# Nanobody substitutions against the Getseptimavirus minor tail protein

Target, the Getseptimavirus minor tail protein: MTDYAQLAKDIVEATLLGGVDPDMRDDMRDELMSEMYISPNGIMWYNYSATGAIVRFWEHNGRGYANSLGMGSDGARHQFDRPLNALDCAAWAAEHMC

Starting nanobody, numbered sequentially like the target: QVQLVESGGGLVQAGGSLRLSCAASGLTYPIKNSGWFRQAPGKEREFVAAIFLSRTTKYADSVKGRFTISRDNSKNTQYLQMNSLKPEDTAVYYCAASTKLVLRNLYDFDYWGQGTQVTVSS

The two are predicted to dock like this:
């Protein structure tokens, strides 16, 4: 149903375009992808923030959801008004990094 | 407060070797990326080597095959093994570290050491 593997790749590309100079994008793509964990139940993104907080994205009944969990998390939870897309996920992850 | 302290610099003959160390203290969060830079008199600071969270390494072309970056997370220490040294390697060497995963560019490190002099005589 939801292609979380492709979504994870697209989230990383959106993140790179939003904040990484072109000459570093290949290196940072590899680092960001190595910390993505993908399952039929969604995406978990480790080590994104300095604090070790984990960001999670998943879909349910045609809507996207996100939360922050783990050590150093701000405990944020969010329900999008649409299915997940890469730009929403990248922006949400960036906002909830410490 | 975070401090990075370099050691292992000195005077060495061309063709010789040196091993630089950099110890980090005062960390609130784990180091994710580590780097070494150098600055020769009258020149801008330049990138030498980096090791990222995944252990992938990156080197300046001028040092590839001669220098090796490594780190020991249990000691919060990073190293630069410098072999086949040349007079043009003479510089002050700085260690750098980042607790954030994403670097905007090669110089986007959070913390920097005060430097250690390496002098390679011909």
């Amino acid at each position: 149903m939801t292609d979380y593997a492709q979504l994870a790749k697209d989230i990383v590309e959106a993140t790179l375009l939003g904040g990484v100079d072109p000459d570093m994008r290949d290196d940072m793509r590899d680092e960001l992808m190595s910390e993505m964990y993908i399952s039929p139940n969604g995406i978990m993104w480790y080590n994104y923030s300095a604090t070790g907080a984990i960001v999670r994205f998943w879909e349910h009944n045609g809507r996207g959801y996100a939360n922050s969990l783990g050590m150093g998390s701000d405990g944020a939870r969010h329900q999008f008004d649409r299915p997940l897309n890469a730009l929403d996920c990248a922006a949400w992850a960036a906002e909830h990094m410490c | 407060q975070v401090q990075l302290v370099e050691s292992g610099g000195g005077l060495v003959q061309a063709g010789g070797s040196l091993r630089l160390s950099c110890a980090a203290s005062g960390l609130t969060y784990p180091i994710k990326n580590s780097g070494w830079f150098r600055q020769a008199p009258g020149k801008e600071r330049e990138f030498v080597a980096a090791i990222f969270l995944s252990r992938t390494t990156k080197y300046a072309d001028s040092v590839k095959g001669r220098f090796t970056i490594s780190r020991d997370n249990s000691k919060n220490t990073q190293y630069l093994q410098m072999n086949s040294l040349k007079p043009e390697d003479t510089a002050v060497y700085y260690c750098a570290a980042s607790t954030k995963l994403v670097l905007r560019n090669l110089y986007d490190f959070d913390y920097w050491g005060q430097g250690t002099q390496v002098t390679v005589s011909s």

All structures and binding outcomes here were predicted computationally, and none was measured.

## V102→L

V102→L was evaluated for its effect on binding, and the prediction was favorable. In CDR3, valine had touched only the target's L32. The longer leucine also reached target V20 and M28, probably filling this hydrophobic patch more fully. Nearby, binder L103 gained contact with target M28, and binder N105 with target D21. This variant became the best design so far.

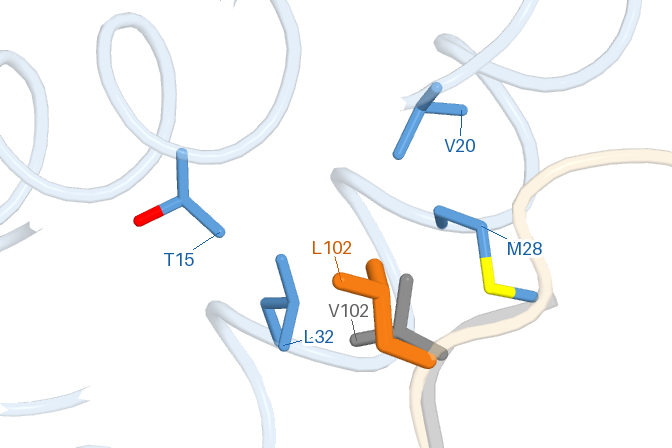
V102→L beside target V20, M28 and L32, with the old side chain gray, the new one orange and the target's residues blue. These views use one predicted model apiece and draw its polar contacts as dashes; the description keeps to bonds found in a majority of the models.

## L53→Y and R104→L

When L53→Y and R104→L were introduced, the predicted verdict was severe impairment. CDR2's L53 had rested against target E35, while CDR3's R104 had touched target G19 and formed a backbone-to-backbone hydrogen bond with D21. The variant could not be placed reliably on the target. Losing a positive charge near an aspartate may have hurt, but neither substitution could be singled out, and both were dropped.

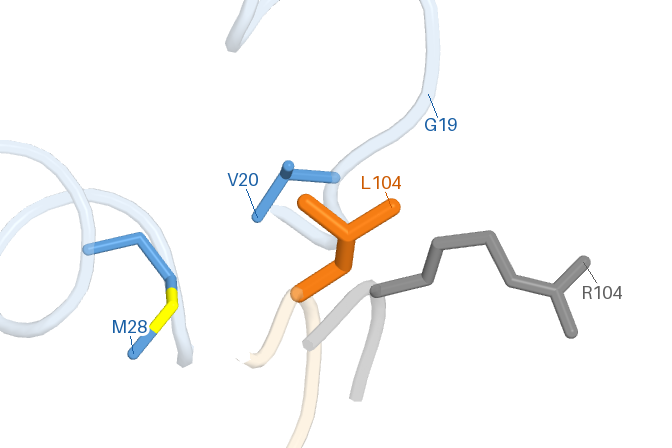
R104→L near target G19, V20 and M28, with the variant laid onto the earlier design's pose.

## L53→F and K100→R

Following L53→F and K100→R, predicted binding was enhanced. F53 kept leucine's contact with target E35, reached N47 and formed a backbone hydrogen bond to E31. In CDR3, K100 had only grazed target Y48 and A50, and arginine only grazed A50. The contacts suggested that the phenyl ring fitted well between the target's helix and loop, although its effect was not isolated. Both substitutions were carried forward.

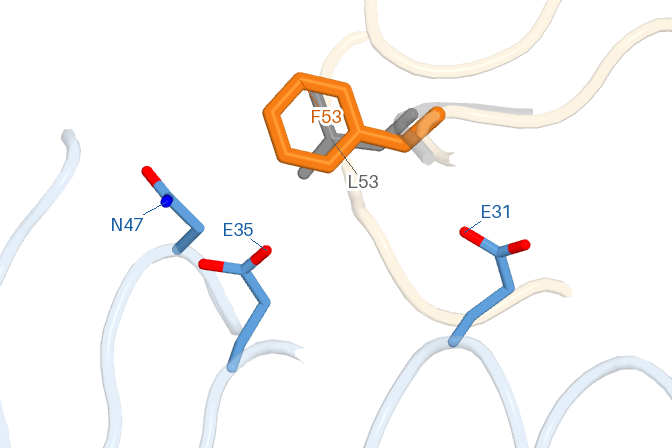
L53→F beside target E31, E35 and N47.

## K58→R, L101→F, L103→I and R104→Y

K58→R, L101→F, L103→I and R104→Y were evaluated together, and the computed call was strongly unfavorable. CDR2's K58 had formed a salt bridge with target D27. In CDR3, L101 had lain against target L32, E35, N47 and Y48, L103 against M28, and R104 along the G19–D21 loop. No dependable binding arrangement emerged, so the responsible substitution remained unknown. None was kept.

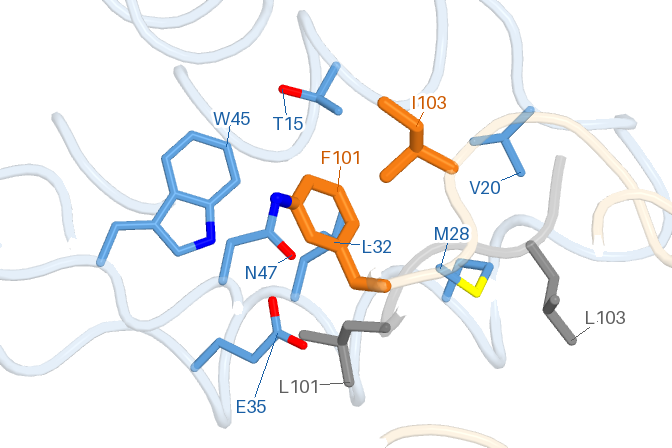
L101→F and L103→I among target V20, M28, L32, E35 and N47.

## F52→W

When F52→W was introduced, the predicted verdict was essentially no change. Both aromatic rings at this CDR2 position covered the target's helical residues M24, D27, M28 and E31. The larger indole found no new partner, and binder L103 lost contact with target M28. The site apparently accommodated extra bulk without rewarding it, and the best design so far retained phenylalanine.

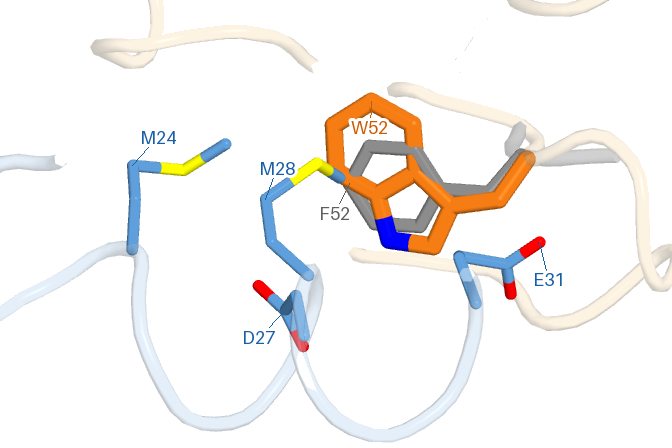
F52→W against target M24, D27, M28 and E31.

## N33→H, F52→W, R104→K and N105→K

Following N33→H, F52→W, R104→K and N105→K, predicted binding was enhanced. CDR1's N33 had lacked a steady partner, whereas histidine reached target E31. W52 covered the same residues as phenylalanine. K104 preserved arginine's contacts with target G19 and D21, and added contact with V20 and a hydrogen bond to the G18 backbone. K105 touched target D21, as asparagine had, but brought a complementary charge.

Because F52→W alone had been neutral, the gain probably involved the other substitutions, though their shares were unresolved. All four entered the best design so far.

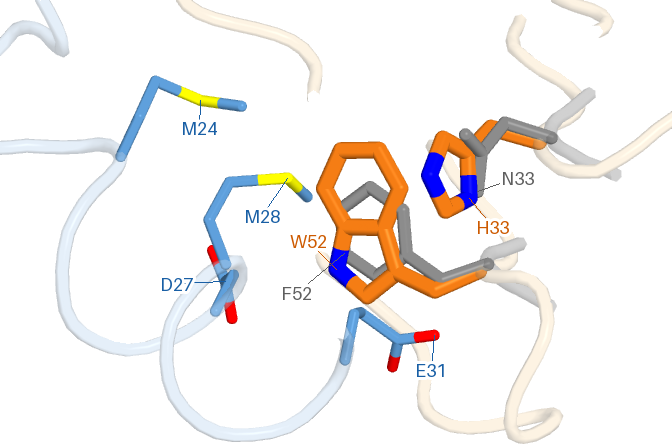
F52→W and N33→H near target M24, D27, M28 and E31.

## L101→I

L101→I was evaluated for its effect on binding, and the prediction was unfavorable. Leucine had spanned target E31, L32 and E35 on the helix and N47 and Y48 on the loop. Isoleucine retained only E31 and Y48. The two side chains are equal in size, so branching closer to the backbone probably spoiled the fit. Leucine stayed.

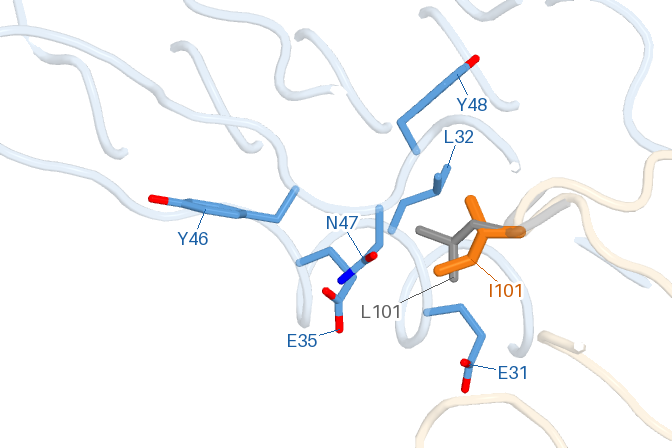
L101→I among target E31, L32, E35, N47 and Y48.

## H33→L

When H33→L was introduced, the predicted verdict was severe impairment. Histidine had sat against target E31, and the leucine variant had no trustworthy placement on the target. A purely hydrophobic side chain may have suited that carboxylate poorly compared with polar histidine or the original asparagine. H33 was retained.

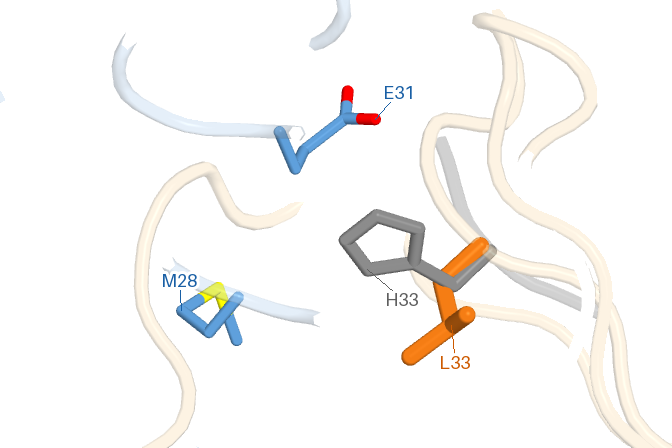
H33→L near target M28 and E31.

## W52→H

Following W52→H, predicted binding was greatly reduced. Tryptophan had covered target M24, D27, M28 and E31, but with histidine the complex could not be modelled with confidence. Since phenylalanine had also served here, the two methionines probably called for a broad hydrophobic face, which the smaller, more polar imidazole lacked. W52 remained.

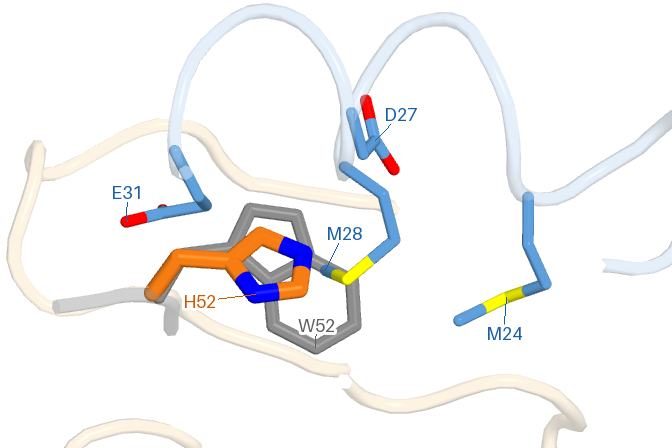
W52→H beside target M24, D27, M28 and E31.

## Y29→V, F53→W, L101→V and K105→R

Y29→V, F53→W, L101→V and K105→R were evaluated together, and the computed call was strongly unfavorable. CDR1's Y29 had leaned on target A50 and T51, whereas valine merely brushed A50. Of leucine's partners, V101 kept only target E31. W53 kept its backbone hydrogen bond to target E31 and hydrogen-bonded to E35, but lost N47. R105 touched target D21, as lysine had.

Binder L103 also lost target M24, and binder K104 lost its bond to target G18. The shorter valines plausibly left gaps that a new hydrogen bond could not offset, but no substitution was isolated. The variant was set aside.

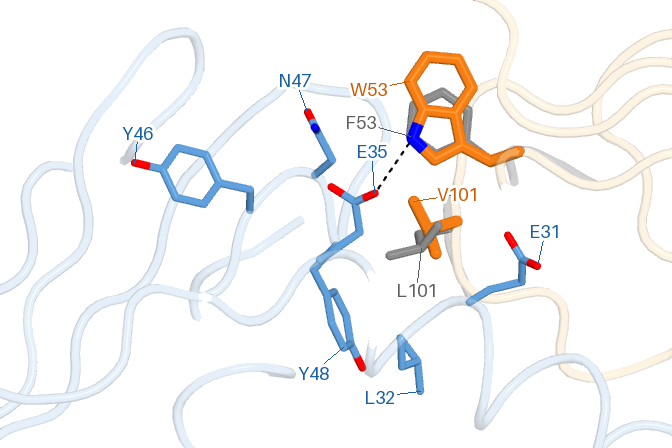
L101→V and F53→W near target E31, L32, E35, N47 and Y48.

## F53→G and L101→R

When F53→G and L101→R were introduced, the predicted verdict was severe impairment. G53 lost phenylalanine's contacts with target E35 and N47 and its backbone hydrogen bond to E31, which it now only skimmed. R101 kept only target N47 among leucine's partners and reached M97 instead.

In CDR1, binder K32 exchanged target N47 for S49 and salt bridges with E31 and E35, while binder Y29 lost target A50 and binder H33 lost target E31. The new charge pairs apparently could not replace the close hydrophobic fit. Neither substitution was kept.

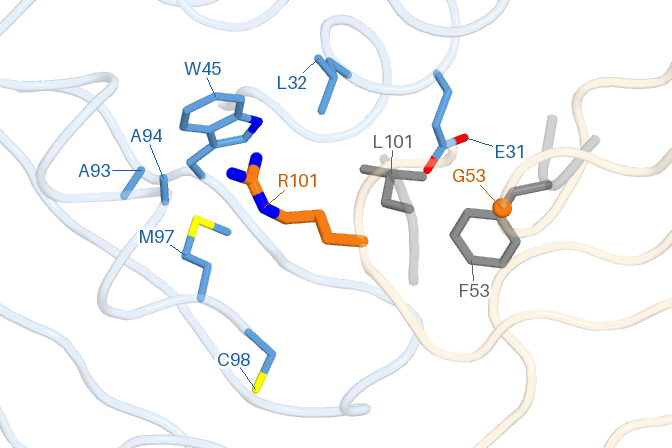
L101→R and F53→G with target E31, L32, W45 and M97.

## L103→K and L106→I

Following L103→K and L106→I, predicted binding was reduced. Both CDR3 positions kept their partners: target M24 and M28 for K103, and M24 for I106. However, binder L102 shifted from target M28 and L32 to T15. That displacement, or a charge placed beside the methionines, may have caused the decline. Both leucines were retained.

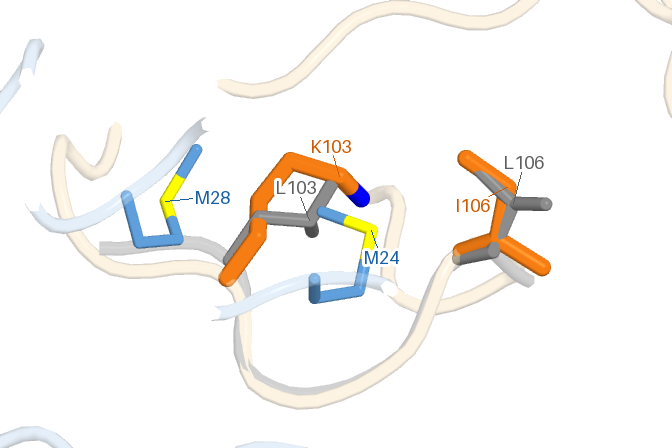
L103→K and L106→I against target M24 and M28.

## L101→F

L101→F was evaluated on its own, and the prediction for binding was unfavorable. Phenylalanine touched target E31, L32, E35, N47 and Y48, just as leucine had, and binder W52 gained a hydrogen bond to target D27. These contacts did not explain the decline. Together with the isoleucine result, it suggested that the site favored leucine's particular shape, and L101 stayed.

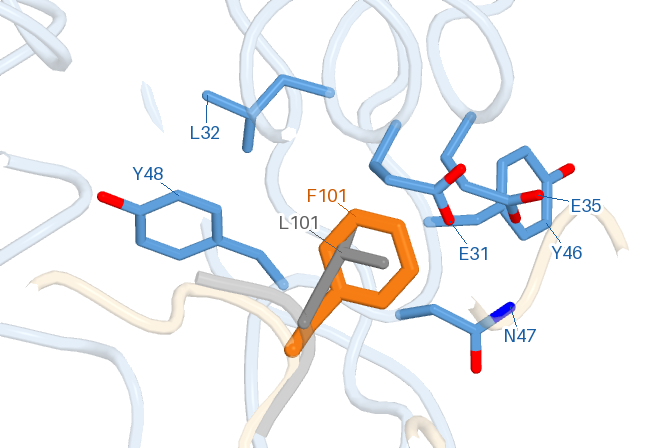
L101→F among target E31, L32, E35, N47 and Y48.

## W52→R and L103→F

When W52→R and L103→F were introduced, the predicted verdict was severe impairment. W52 and L103 had both rested on target M24 and M28, with W52 extending to D27 and E31. The variant yielded no reliable complex. Arginine might have paired with those acidic residues, but it removed the hydrophobic ring, and F103 may have crowded the methionines. The two effects could not be separated, and both substitutions were dropped.

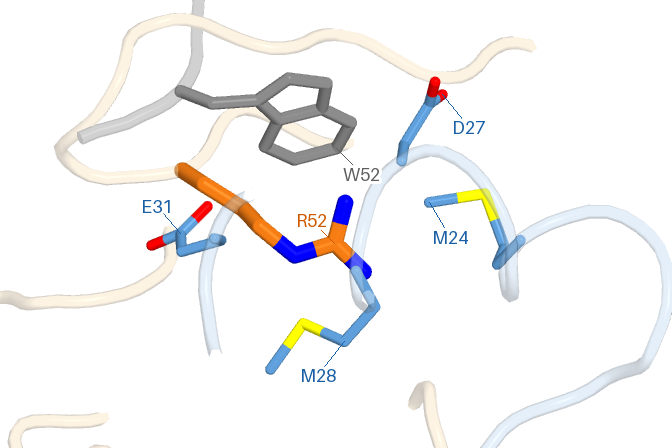
W52→R near target M24, D27, M28 and E31.

## F53→G

Following F53→G alone, predicted binding was greatly reduced. Glycine again gave up target E35, N47 and the backbone hydrogen bond to E31. Elsewhere in CDR2, S54 lost its hydrogen bonds to target E31, and K58 lost its salt bridge with target D27. New hydrogen bonds from binder Y29 to the target's T51 backbone and from binder W52 to target D27 did not compensate. The side chain at 53 probably helped hold CDR2 in position, and phenylalanine was retained.

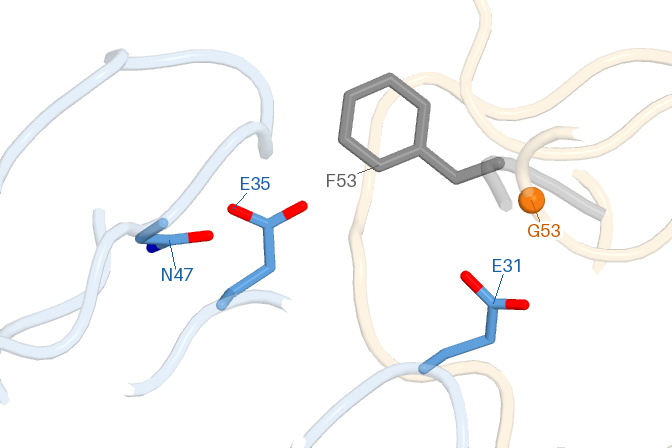
F53→G beside target E31, E35 and N47.

## K104→G

K104→G was evaluated for its effect on binding, and the computed call was strongly unfavorable. Glycine preserved the backbone-to-backbone hydrogen bond with target D21, but lost lysine's bond to the G18 backbone and its contacts with G19 and V20. The main-chain link alone thus seemed insufficient, and glycine's flexibility may also have loosened CDR3. K104 stayed.

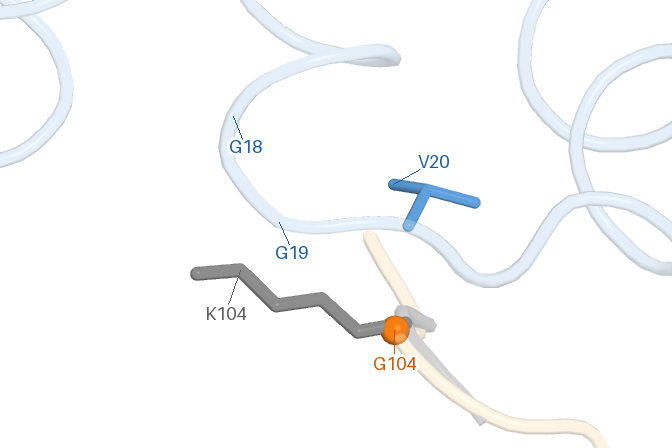
K104→G beside target G18, G19 and V20.

## The overall best design

The best design carried N33→H, F52→W, L53→F, K100→R, V102→L, R104→K and N105→K. It was predicted to bind far better than the starting nanobody, with a confidently modelled interface.

Final sequence: QVQLVESGGGLVQAGGSLRLSCAASGLTYPIKHSGWFRQAPGKEREFVAAIWFSRTTKYADSVKGRFTISRDNSKNTQYLQMNSLKPEDTAVYYCAASTRLLLKKLYDFDYWGQGTQVTVSS

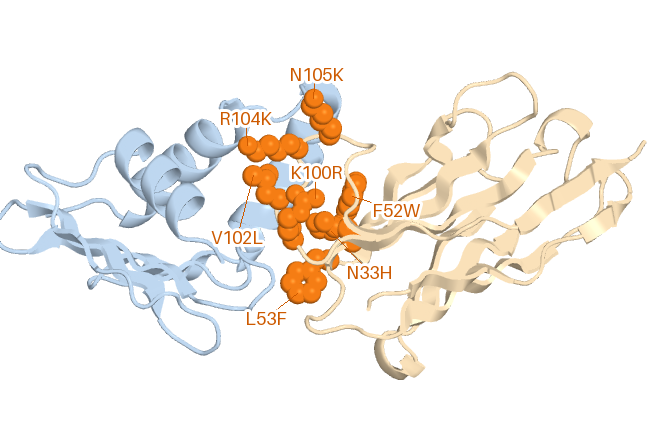
The whole final complex, with the target pale blue, the binder pale orange and the side chains that differ from the start as orange spheres.

## What this target wants from a binder

The predictions favored hydrophobic side chains over the target's M24, M28 and L32. On the binder, this meant tryptophan or phenylalanine at 52 and leucine at 102, supported by leucines at 103 and 106, which were varied only in combinations. Leucine at 101 and phenylalanine at 53 bridged the target's helix and its loop around N47.

Around this core, the favored design met the target's acidic residues with polar or positive side chains: binder H33 and S54 at target E31, K58 at D27, and K105 at D21. Binder 104 appeared to need a long basic side chain along the target's G18–D21 loop, while binder Y29 and K32 touched the N47–T51 loop.

The predictions argued against glycine at binder 53 or 104, histidine at 52, leucine at 33, and isoleucine or phenylalanine at 101. Variants that put charge at 52, 101 or 103 also fared worse, though always alongside another substitution. New hydrogen bonds or salt bridges did not rescue predicted binding when the close fit of the hydrophobic side chains was lost.